A valine on an exposed helix marks the center of this site, with nonpolar neighbors around it and charged residues at the rim. The target is an archaeal ubiquitin-like domain-containing protein, and the binder is a nanobody.

Target sequence: MANQVTVNLKTTKGDWETTFQKSTRVKDVILALKVRFRLPKDSKFTLYNQTLPEIDFEPDRALVNYNVKDGDILVLKEVI

Starting nanobody: EVQLVESGGGLVQAGGSLRLSCVASGITIDDNIMAWYRQPPGNERDWVATILDERELYADSVKGRFTVSRDNAKNTLYLQMNSLEPEDTATYYCWDYDDYIWGQGTLVTVSS

This is the structural model for those sequences.
Amino acid sequence: MANQVTVNLKTTKGDWETTFQKSTRVKDVILALKVRFRLPKDSKFTLYNQTLPEIDFEPDRALVNYNVKDGDILVLKEVI
Amino acid sequence: EVQLVESGGGLVQAGGSLRLSCVASGITIDDNIMAWYRQPPGNERDWVATILDERELYADSVKGRFTVSRDNAKNTLYLQMNSLEPEDTATYYCWDYDDYIWGQGTLVTVSS
Repeated sequence: MANQVTVNLKTTKGDWETTFQKSTRVKDVILALKVRFRLPKDSKFTLYNQTLPEIDFEPDRALVNYNVKDGDILVLKEVI
Repeated sequence: EVQLVESGGGLVQAGGSLRLSCVASGITIDDNIMAWYRQPPGNERDWVATILDERELYADSVKGRFTVSRDNAKNTLYLQMNSLEPEDTATYYCWDYDDYIWGQGTLVTVSS
């Protein structure tokens, strides 16, 4: 689908392959993961693409802003 | 005080349909992140579906068969369950993520 992207989300509690709109904000992807895996509500997380691990996704930006493509592996990282 | 009360569970034959309701009181649930979980007998509570903004997310095992929805005017979250299978037998729980409140659960039994 031209407006959707299927990604592989990796967390310490499990992995999840799912589809989001490309316009989905990073913070909403993180919230979906927090609900799915019951991650601590008060813990902070970022996402990064496995192919470019030095770039943490900013929460108010959309997946499309990071050129996320079908099959990309996005890794959830806790911020200390 | 916030309460979530699930209803609509029961005994249903495989292939049948059932609609669960979760009525909230003490708060409005519009804009809240809400989820359905289920606990099969003797097992851990498993994620079923999430409603987040106007997006719906589903566990692979229920995708295409279950639909989560919300009626803000009735302050109610729904789970429409179609093409039910014996493996769907569980106590179904409503969860308000924003308030960290669970409902009491409603039992769904799917007979072969």

All structures and binding outcomes here are computed predictions, not measurements. Numbering runs sequentially along each chain and follows no antibody convention.

At the start, binder Ile33, Thr50, Trp95 and Tyr97 surround that valine, target Val35. CDR2 covers the side toward target Trp16 and Asp28, while CDR3 reaches target Arg38 and Lys41. Each design is made from and compared with the working design, the best so far, beginning with the starting nanobody.

## Design 1: D98N

Binder Asp98 in CDR3 makes a backbone hydrogen bond to target Lys41. If D98N is engineered into this binder, the target is predicted to find it a far looser partner. No reliable bound arrangement emerges. Asparagine could keep a backbone bond, so the loss of negative charge near the lysine may be responsible.

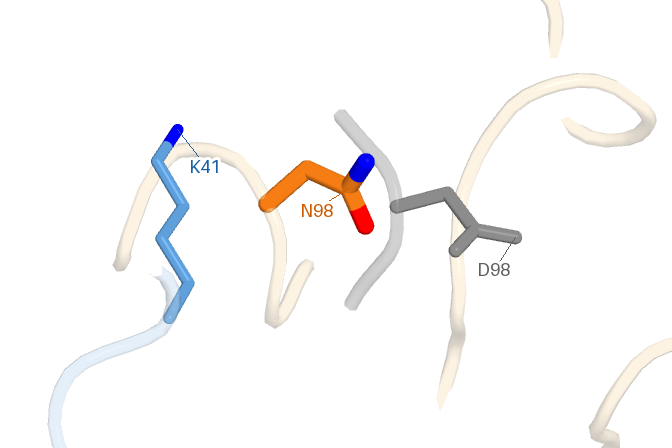
D98N beside target Lys41, with the old side chain in gray, the new one in orange and the target in blue. The close-ups each come from a single predicted structure, whose polar contacts are dashed; the text counts only contacts that most of the models share.

## Design 2: L52V and Y97F

Binder Leu52 rests against target Asp28 and Leu31, and binder Tyr97 against target Lys34, Val35 and Lys41. After L52V and Y97F, the binder is expected to hold on far more loosely than the working design does. Its placement becomes uncertain, and the effects of the shorter side chain and the missing hydroxyl cannot be separated.

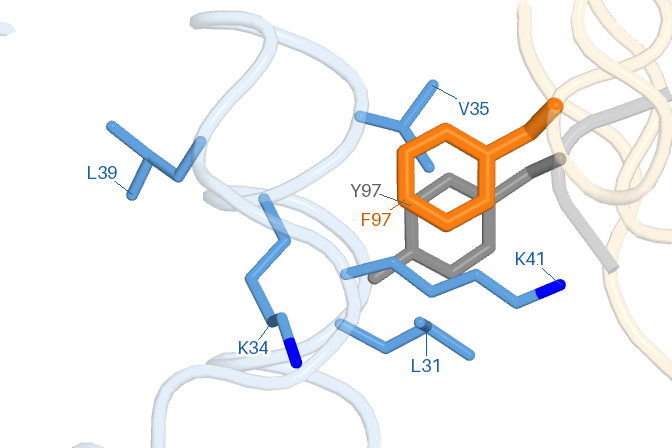
Y97F with target Leu31, Lys34, Val35 and Lys41.

## Design 3: T50K and D99S

Binder Thr50 lies against target Val35, while binder Asp99 only grazes target Lys41. It seems that T50K with D99S is highly unfavorable to predicted binding. The complex is not confidently modelled. A long, charged lysine would plausibly fit badly against the valine, though losing the aspartate may also matter.

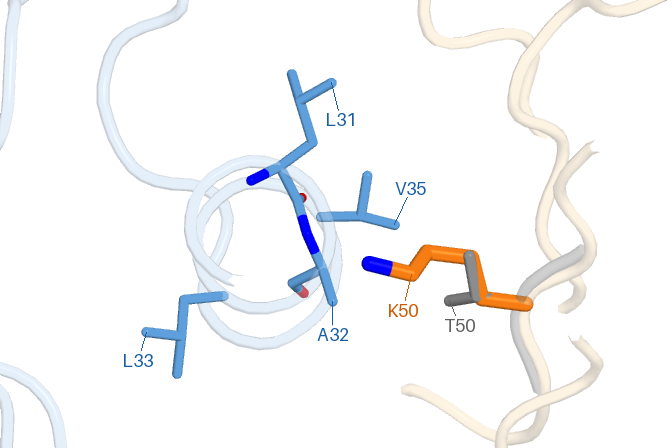
T50K overlaid on the earlier pose, near target Leu31, Ala32 and Val35.

## Design 4: L52R

This mutation puts arginine where binder Leu52 meets target Asp28 and Leu31. With L52R, the target is predicted to find the binder a much looser partner. No dependable pose shows a salt bridge to the aspartate, and the position probably needs leucine's nonpolar fit more than an opposite charge.

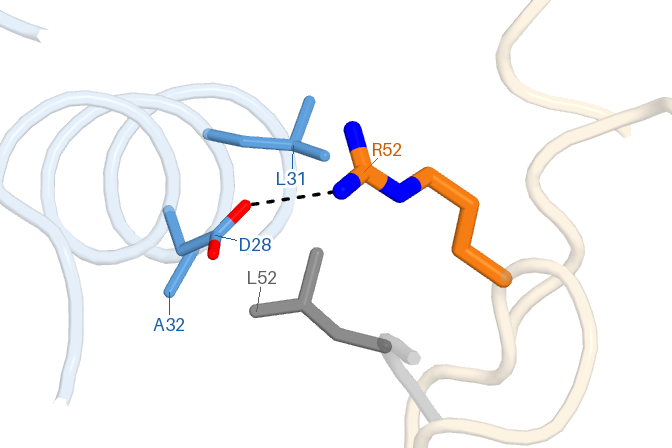
L52R with target Asp28, Leu31 and Ala32.

## Design 5: A35G and L52I

Binder Ala35 scarcely reaches target Val35, and binder Leu52 sits on target Asp28 and Leu31. After A35G and L52I, the modelled hold is far looser than the working design's. No clear pose remains. Glycine may make the binder's strand too flexible, or isoleucine's branch near the backbone may spoil the packing.

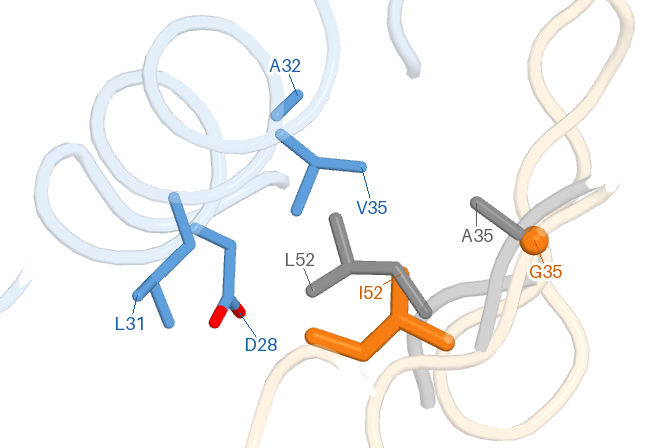
L52I and A35G overlaid on the earlier pose, with target Asp28, Leu31, Ala32 and Val35.

## Design 6: T28I and R55Y

Binder Thr28 in CDR1 has no lasting target contact, while Arg55 in CDR2 hydrogen-bonds to target Thr24. T28I with R55Y appears favorable to predicted binding, and both enter the working design. Binder Tyr55 packs against target Thr24 and Asp28, while binder Ile28 stays out of the interface. That points to packing at position 55, although neither mutation is isolated.

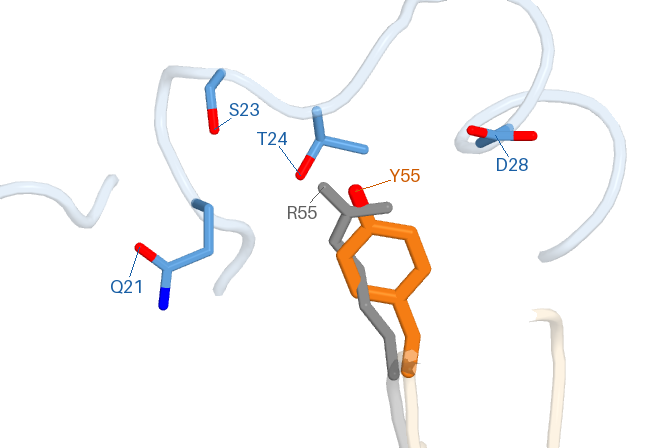
R55Y with target Gln21, Ser23, Thr24 and Asp28.

## Design 7: T50G

This mutation removes the side chain with which binder Thr50 touches target Val35. If T50G is built in, the target is expected to find the binder a looser partner. Gly50 makes no stable contact. Binder Leu52 trades target Asp28 for Val35, binder Leu57 leaves target Trp16, and binder Glu54 nears the like-charged target Asp28. A gap beside the valine likely costs more than a new hydrogen bond from binder Tyr55 to that aspartate returns.

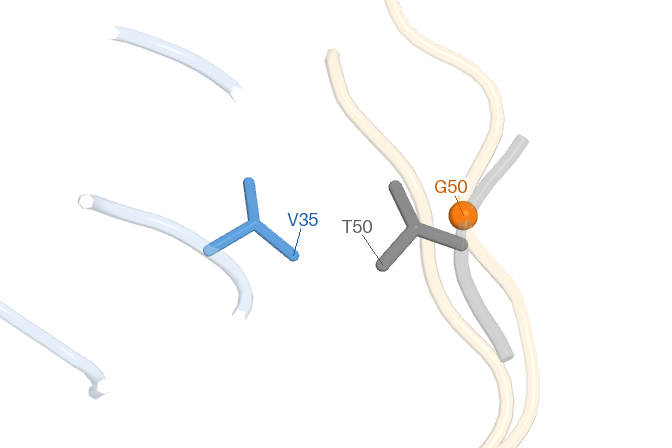
T50G beside target Val35.

## Design 8: D99P and Y100I

In CDR3, binder Asp99 brushes target Lys41 and binder Tyr100 leans on it. After D99P and Y100I, the binder is predicted to hold on far more loosely. Ile100 still meets the lysine and Pro99 does not. Despite some new contacts elsewhere, binder Trp95 loses target Arg38, and binder Tyr97 gives up target Lys34 and Val35 for Leu31. The loop seems reshaped, possibly by proline's rigid backbone.

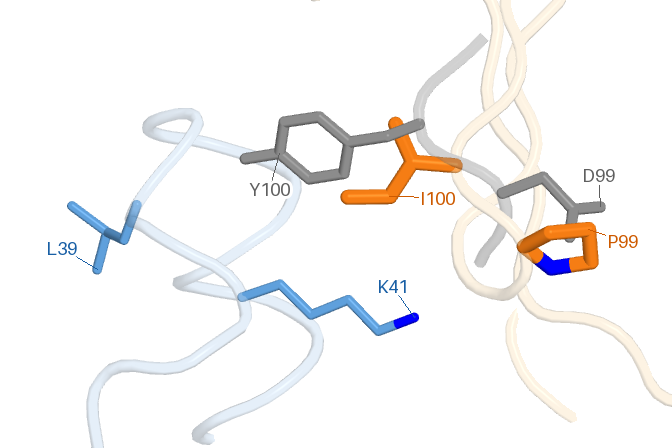
Y100I and D99P with target Leu39 and Lys41.

## Design 9: L52V and Y97W

In the working design, binder Leu52 covers target Asp28, Leu31 and Ala32, and binder Tyr97 covers target Lys34 and Val35. L52V with Y97W seems strongly unfavorable to computed binding. The binder cannot be placed reliably. Valine may be too short to reach the helix, tryptophan too bulky to lie along it, or both.

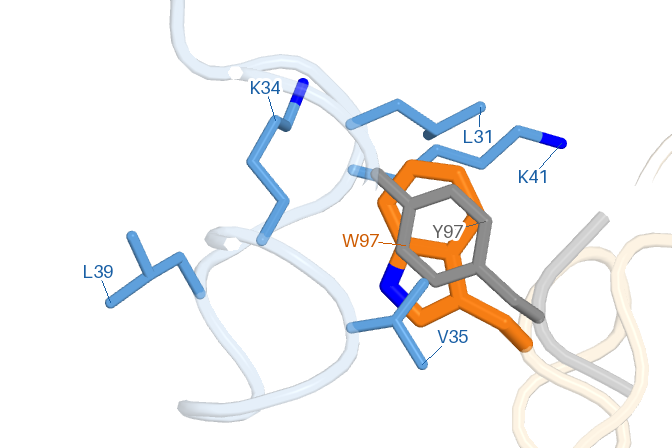
Y97W with target Leu31, Lys34, Val35 and Lys41.

## Design 10: I33F and Y97F

Binder Ile33 in CDR1 touches target Leu31, while binder Tyr97 lies over target Lys34 and Val35. With I33F and Y97F engineered in, the target is predicted to find a far looser partner. There is no trustworthy pose to inspect. A ring at position 33 could crowd the helix, but its share of the loss is unknown.

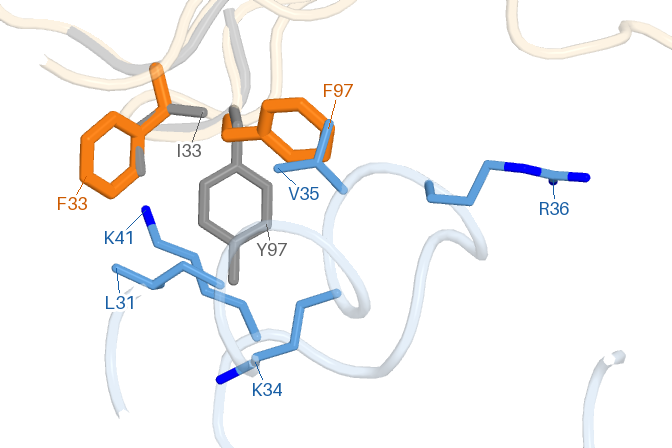
Y97F and I33F overlaid on the earlier pose, with target Leu31, Lys34, Val35 and Lys41.

## Design 11: A35Y and W95Y

Binder Ala35 lies just within reach of target Val35, and binder Trp95 presses on target Val35 and Arg38. After A35Y and W95Y, the expected hold is much looser than the working design's. The bound geometry is unresolved. Added bulk at position 35 or a smaller ring at 95 could each disturb the fit around the valine.

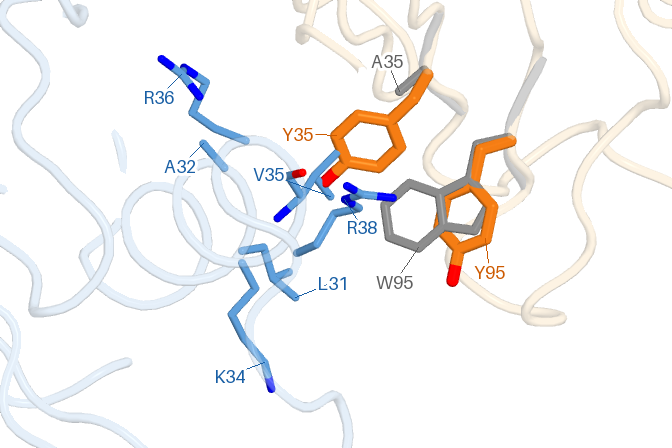
W95Y and A35Y overlaid on the earlier pose, near target Val35, Arg36 and Arg38.

## Design 12: I33Y

Binder Ile33 makes a nonpolar contact with target Leu31. It seems that I33Y, placed in the working design, is highly unfavorable to predicted binding. Yet Tyr33 keeps that contact and adds a hydrogen bond to target Asp28, and binder Tyr97 also reaches target Leu31. The contacts do not explain the loss.

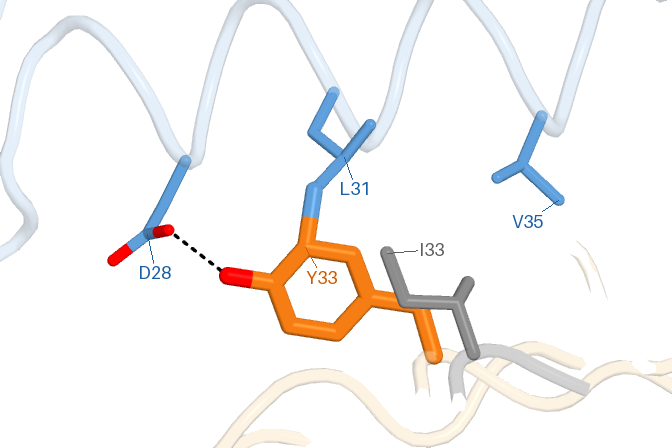
I33Y with target Asp28, Leu31 and Val35.

## Design 13: T50D and Y55V

Binder Thr50 meets target Val35, and binder Tyr55 meets target Thr24 and Asp28. If T50D and Y55V are introduced, the target is predicted to find the binder a far looser partner. The pose shifts: Asp50 stays against the target valine, Val55 has no steady contact, and binder Leu52 and Tyr100 lose target Asp28 and Lys41, respectively. Burying a charge and shortening position 55 are both plausible causes.

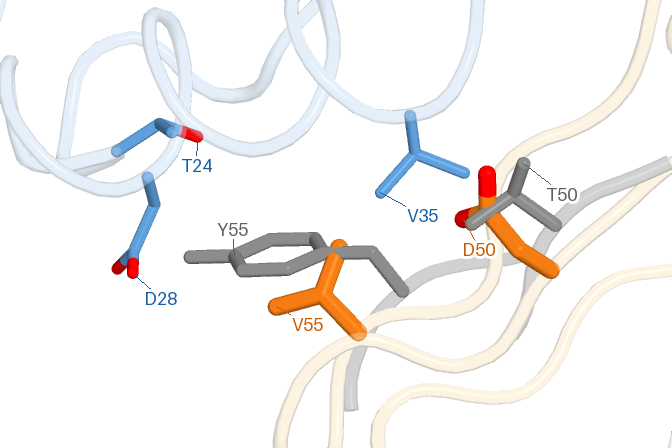
T50D and Y55V with target Thr24, Asp28 and Val35.

## Design 14: L57F

Binder Leu57 in CDR2 rests on target Trp16 and Ala32. After L57F, the binder is predicted to hold on more tightly than the working design does, and the mutation is carried forward. Phe57 keeps both contacts and also reaches target Phe20. The larger ring probably fills this partly aromatic, nonpolar patch more completely.

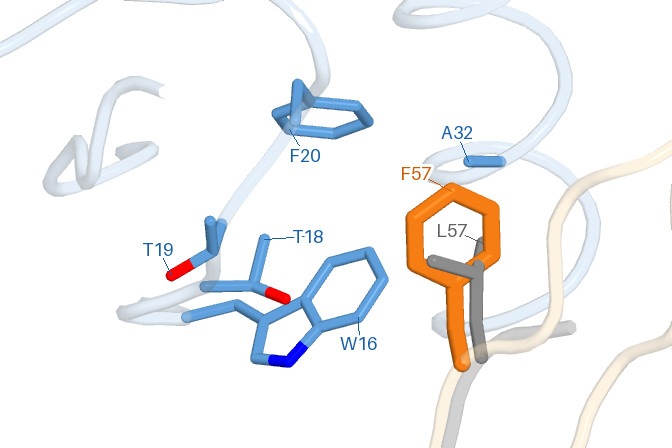
L57F with target Trp16, Phe20 and Ala32.

## Design 15: L52T

Binder Leu52 spans target Asp28, Leu31 and Ala32. L52T appears unfavorable to modelled binding. Thr52 retains only target Leu31, and binder Phe57 loses target Trp16. A shorter, more polar side chain likely covers the helix less well, consistent with the losses in the other designs that replace this leucine.

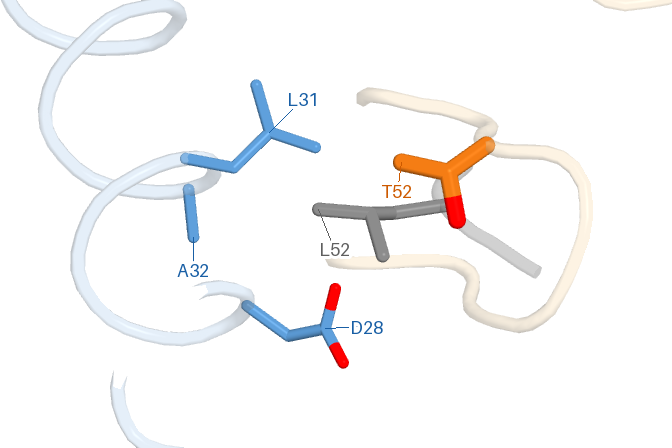
L52T with target Asp28, Leu31 and Ala32.

## Design 16: Y55M

Binder Tyr55 now touches only target Thr24. With Y55M built in, the target is expected to find the binder a tighter partner, and this becomes the working design. Met55 touches the same threonine, so the contacts leave the gain unexplained. A long, flexible, uncharged side chain may simply settle more easily against this loop.

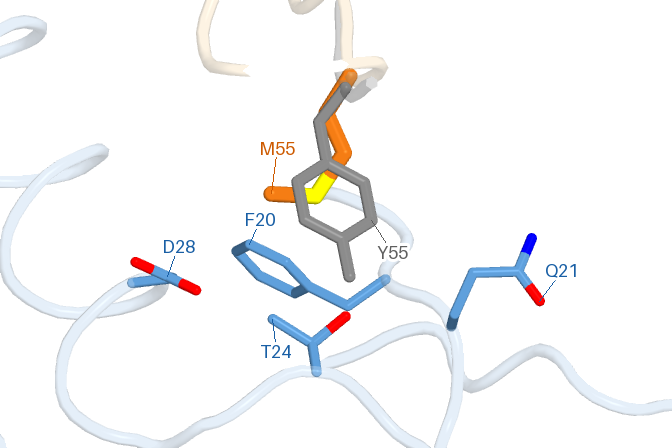
Y55M with target Phe20, Gln21, Thr24 and Asp28.

## Design 17: F57Y

Binder Phe57 sits among target Trp16, Phe20 and Ala32. After F57Y, the computed hold is looser than the working design's. Tyr57 has the same neighbors, which suggests that its hydroxyl gives up water without finding a good polar partner in this patch.

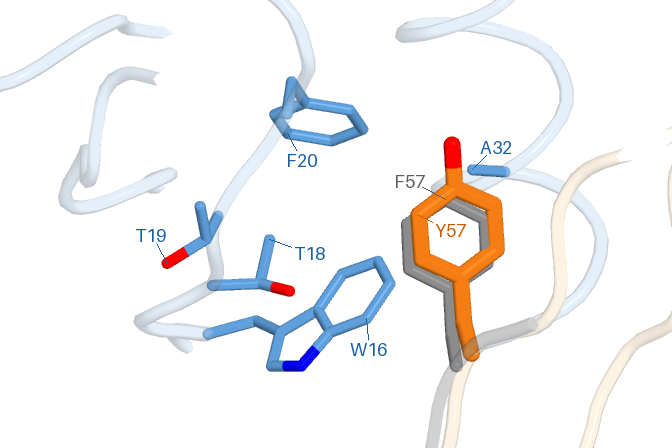
F57Y with target Trp16, Phe20 and Ala32.

## Design 18: Y97F and Y100D

Binder Tyr97 lies on target Lys34 and Val35 and makes a backbone hydrogen bond to target Lys41, which binder Tyr100 also touches. It seems that Y97F with Y100D is favorable to predicted binding, and both are kept. Phe97 packs against target Leu31, Lys34, Val35 and Lys41, while Asp100 has no persistent contact. Broader nonpolar packing may help, as may negative charge near the target's basic loop, but neither is isolated. The result suggests that the losses in designs 2 and 10 owe more to L52V and I33F than to Y97F.

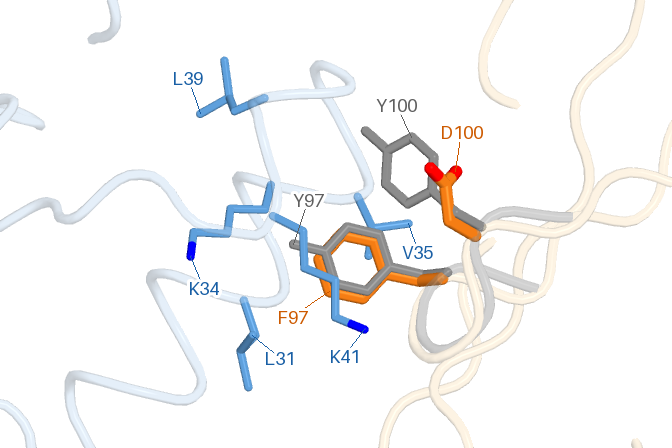
Y97F and Y100D with target Leu31, Lys34, Val35 and Lys41.

## Design 19: A35F and F57A

Binder Ala35 grazes target Val35, and binder Phe57 contacts target Trp16, Phe20 and Ala32. If A35F and F57A are engineered in, the target is predicted to find a far looser partner, so the working design stands. No convincing pose emerges. Alanine would leave the aromatic patch uncovered, while phenylalanine at position 35 might crowd the center.

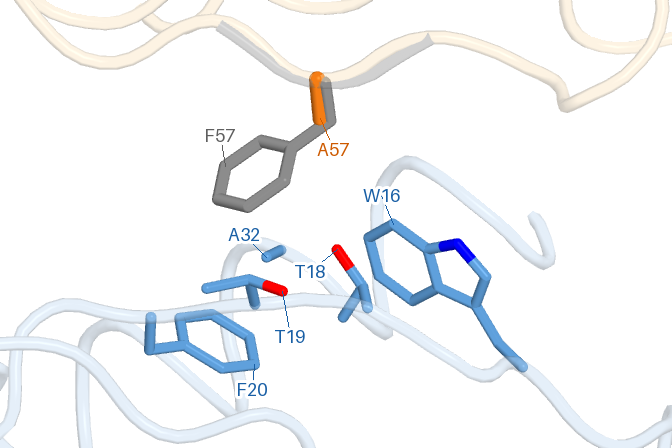
F57A overlaid on the earlier pose, with target Trp16, Phe20 and Ala32.

## What this target wants

The best overall is design 18, which carries T28I, R55M, L57F, Y97F and Y100D. It is predicted to bind far better than the starting nanobody, and its interface is modelled with confidence.

Final nanobody: EVQLVESGGGLVQAGGSLRLSCVASGIIIDDNIMAWYRQPPGNERDWVATILDEMEFYADSVKGRFTVSRDNAKNTLYLQMNSLEPEDTATYYCWDFDDDIWGQGTLVTVSS

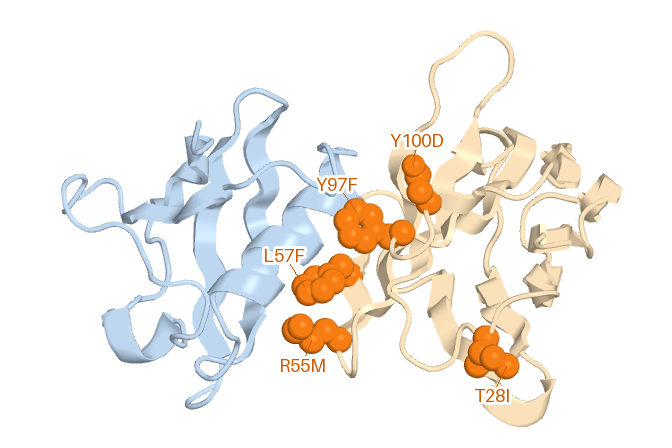
The whole final complex, with the target in pale blue, the binder in pale orange and the side chains that differ from the start as orange spheres.

The predictions favor a close, mostly nonpolar fit over target Leu31, Ala32 and Val35, supplied by binder Ile33, Thr50, Leu52, Trp95 and Phe97. The framework also takes part, though these residues are never varied: binder Tyr37 hydrogen-bonds to the backbone of target Val35 and Arg36, binder Trp47 covers target Trp16 and Arg36, and binder Trp102 meets target Arg38.

At binder position 57, the predictions prefer an aromatic ring without a hydroxyl against target Trp16 and Phe20. At 55 they prefer methionine beside target Thr24, and at 98 aspartate over asparagine beside target Lys41. Binder Ile28 and Asp100 arrive with other mutations, so their own value is uncertain.

The predictions argue against a ring at binder position 33, glycine at 50, and a charged or small polar residue at 52. On the weaker evidence of paired mutations, they also favor keeping alanine at 35 and tryptophan at 95, and avoiding a charge at 50 or valine and isoleucine at 52.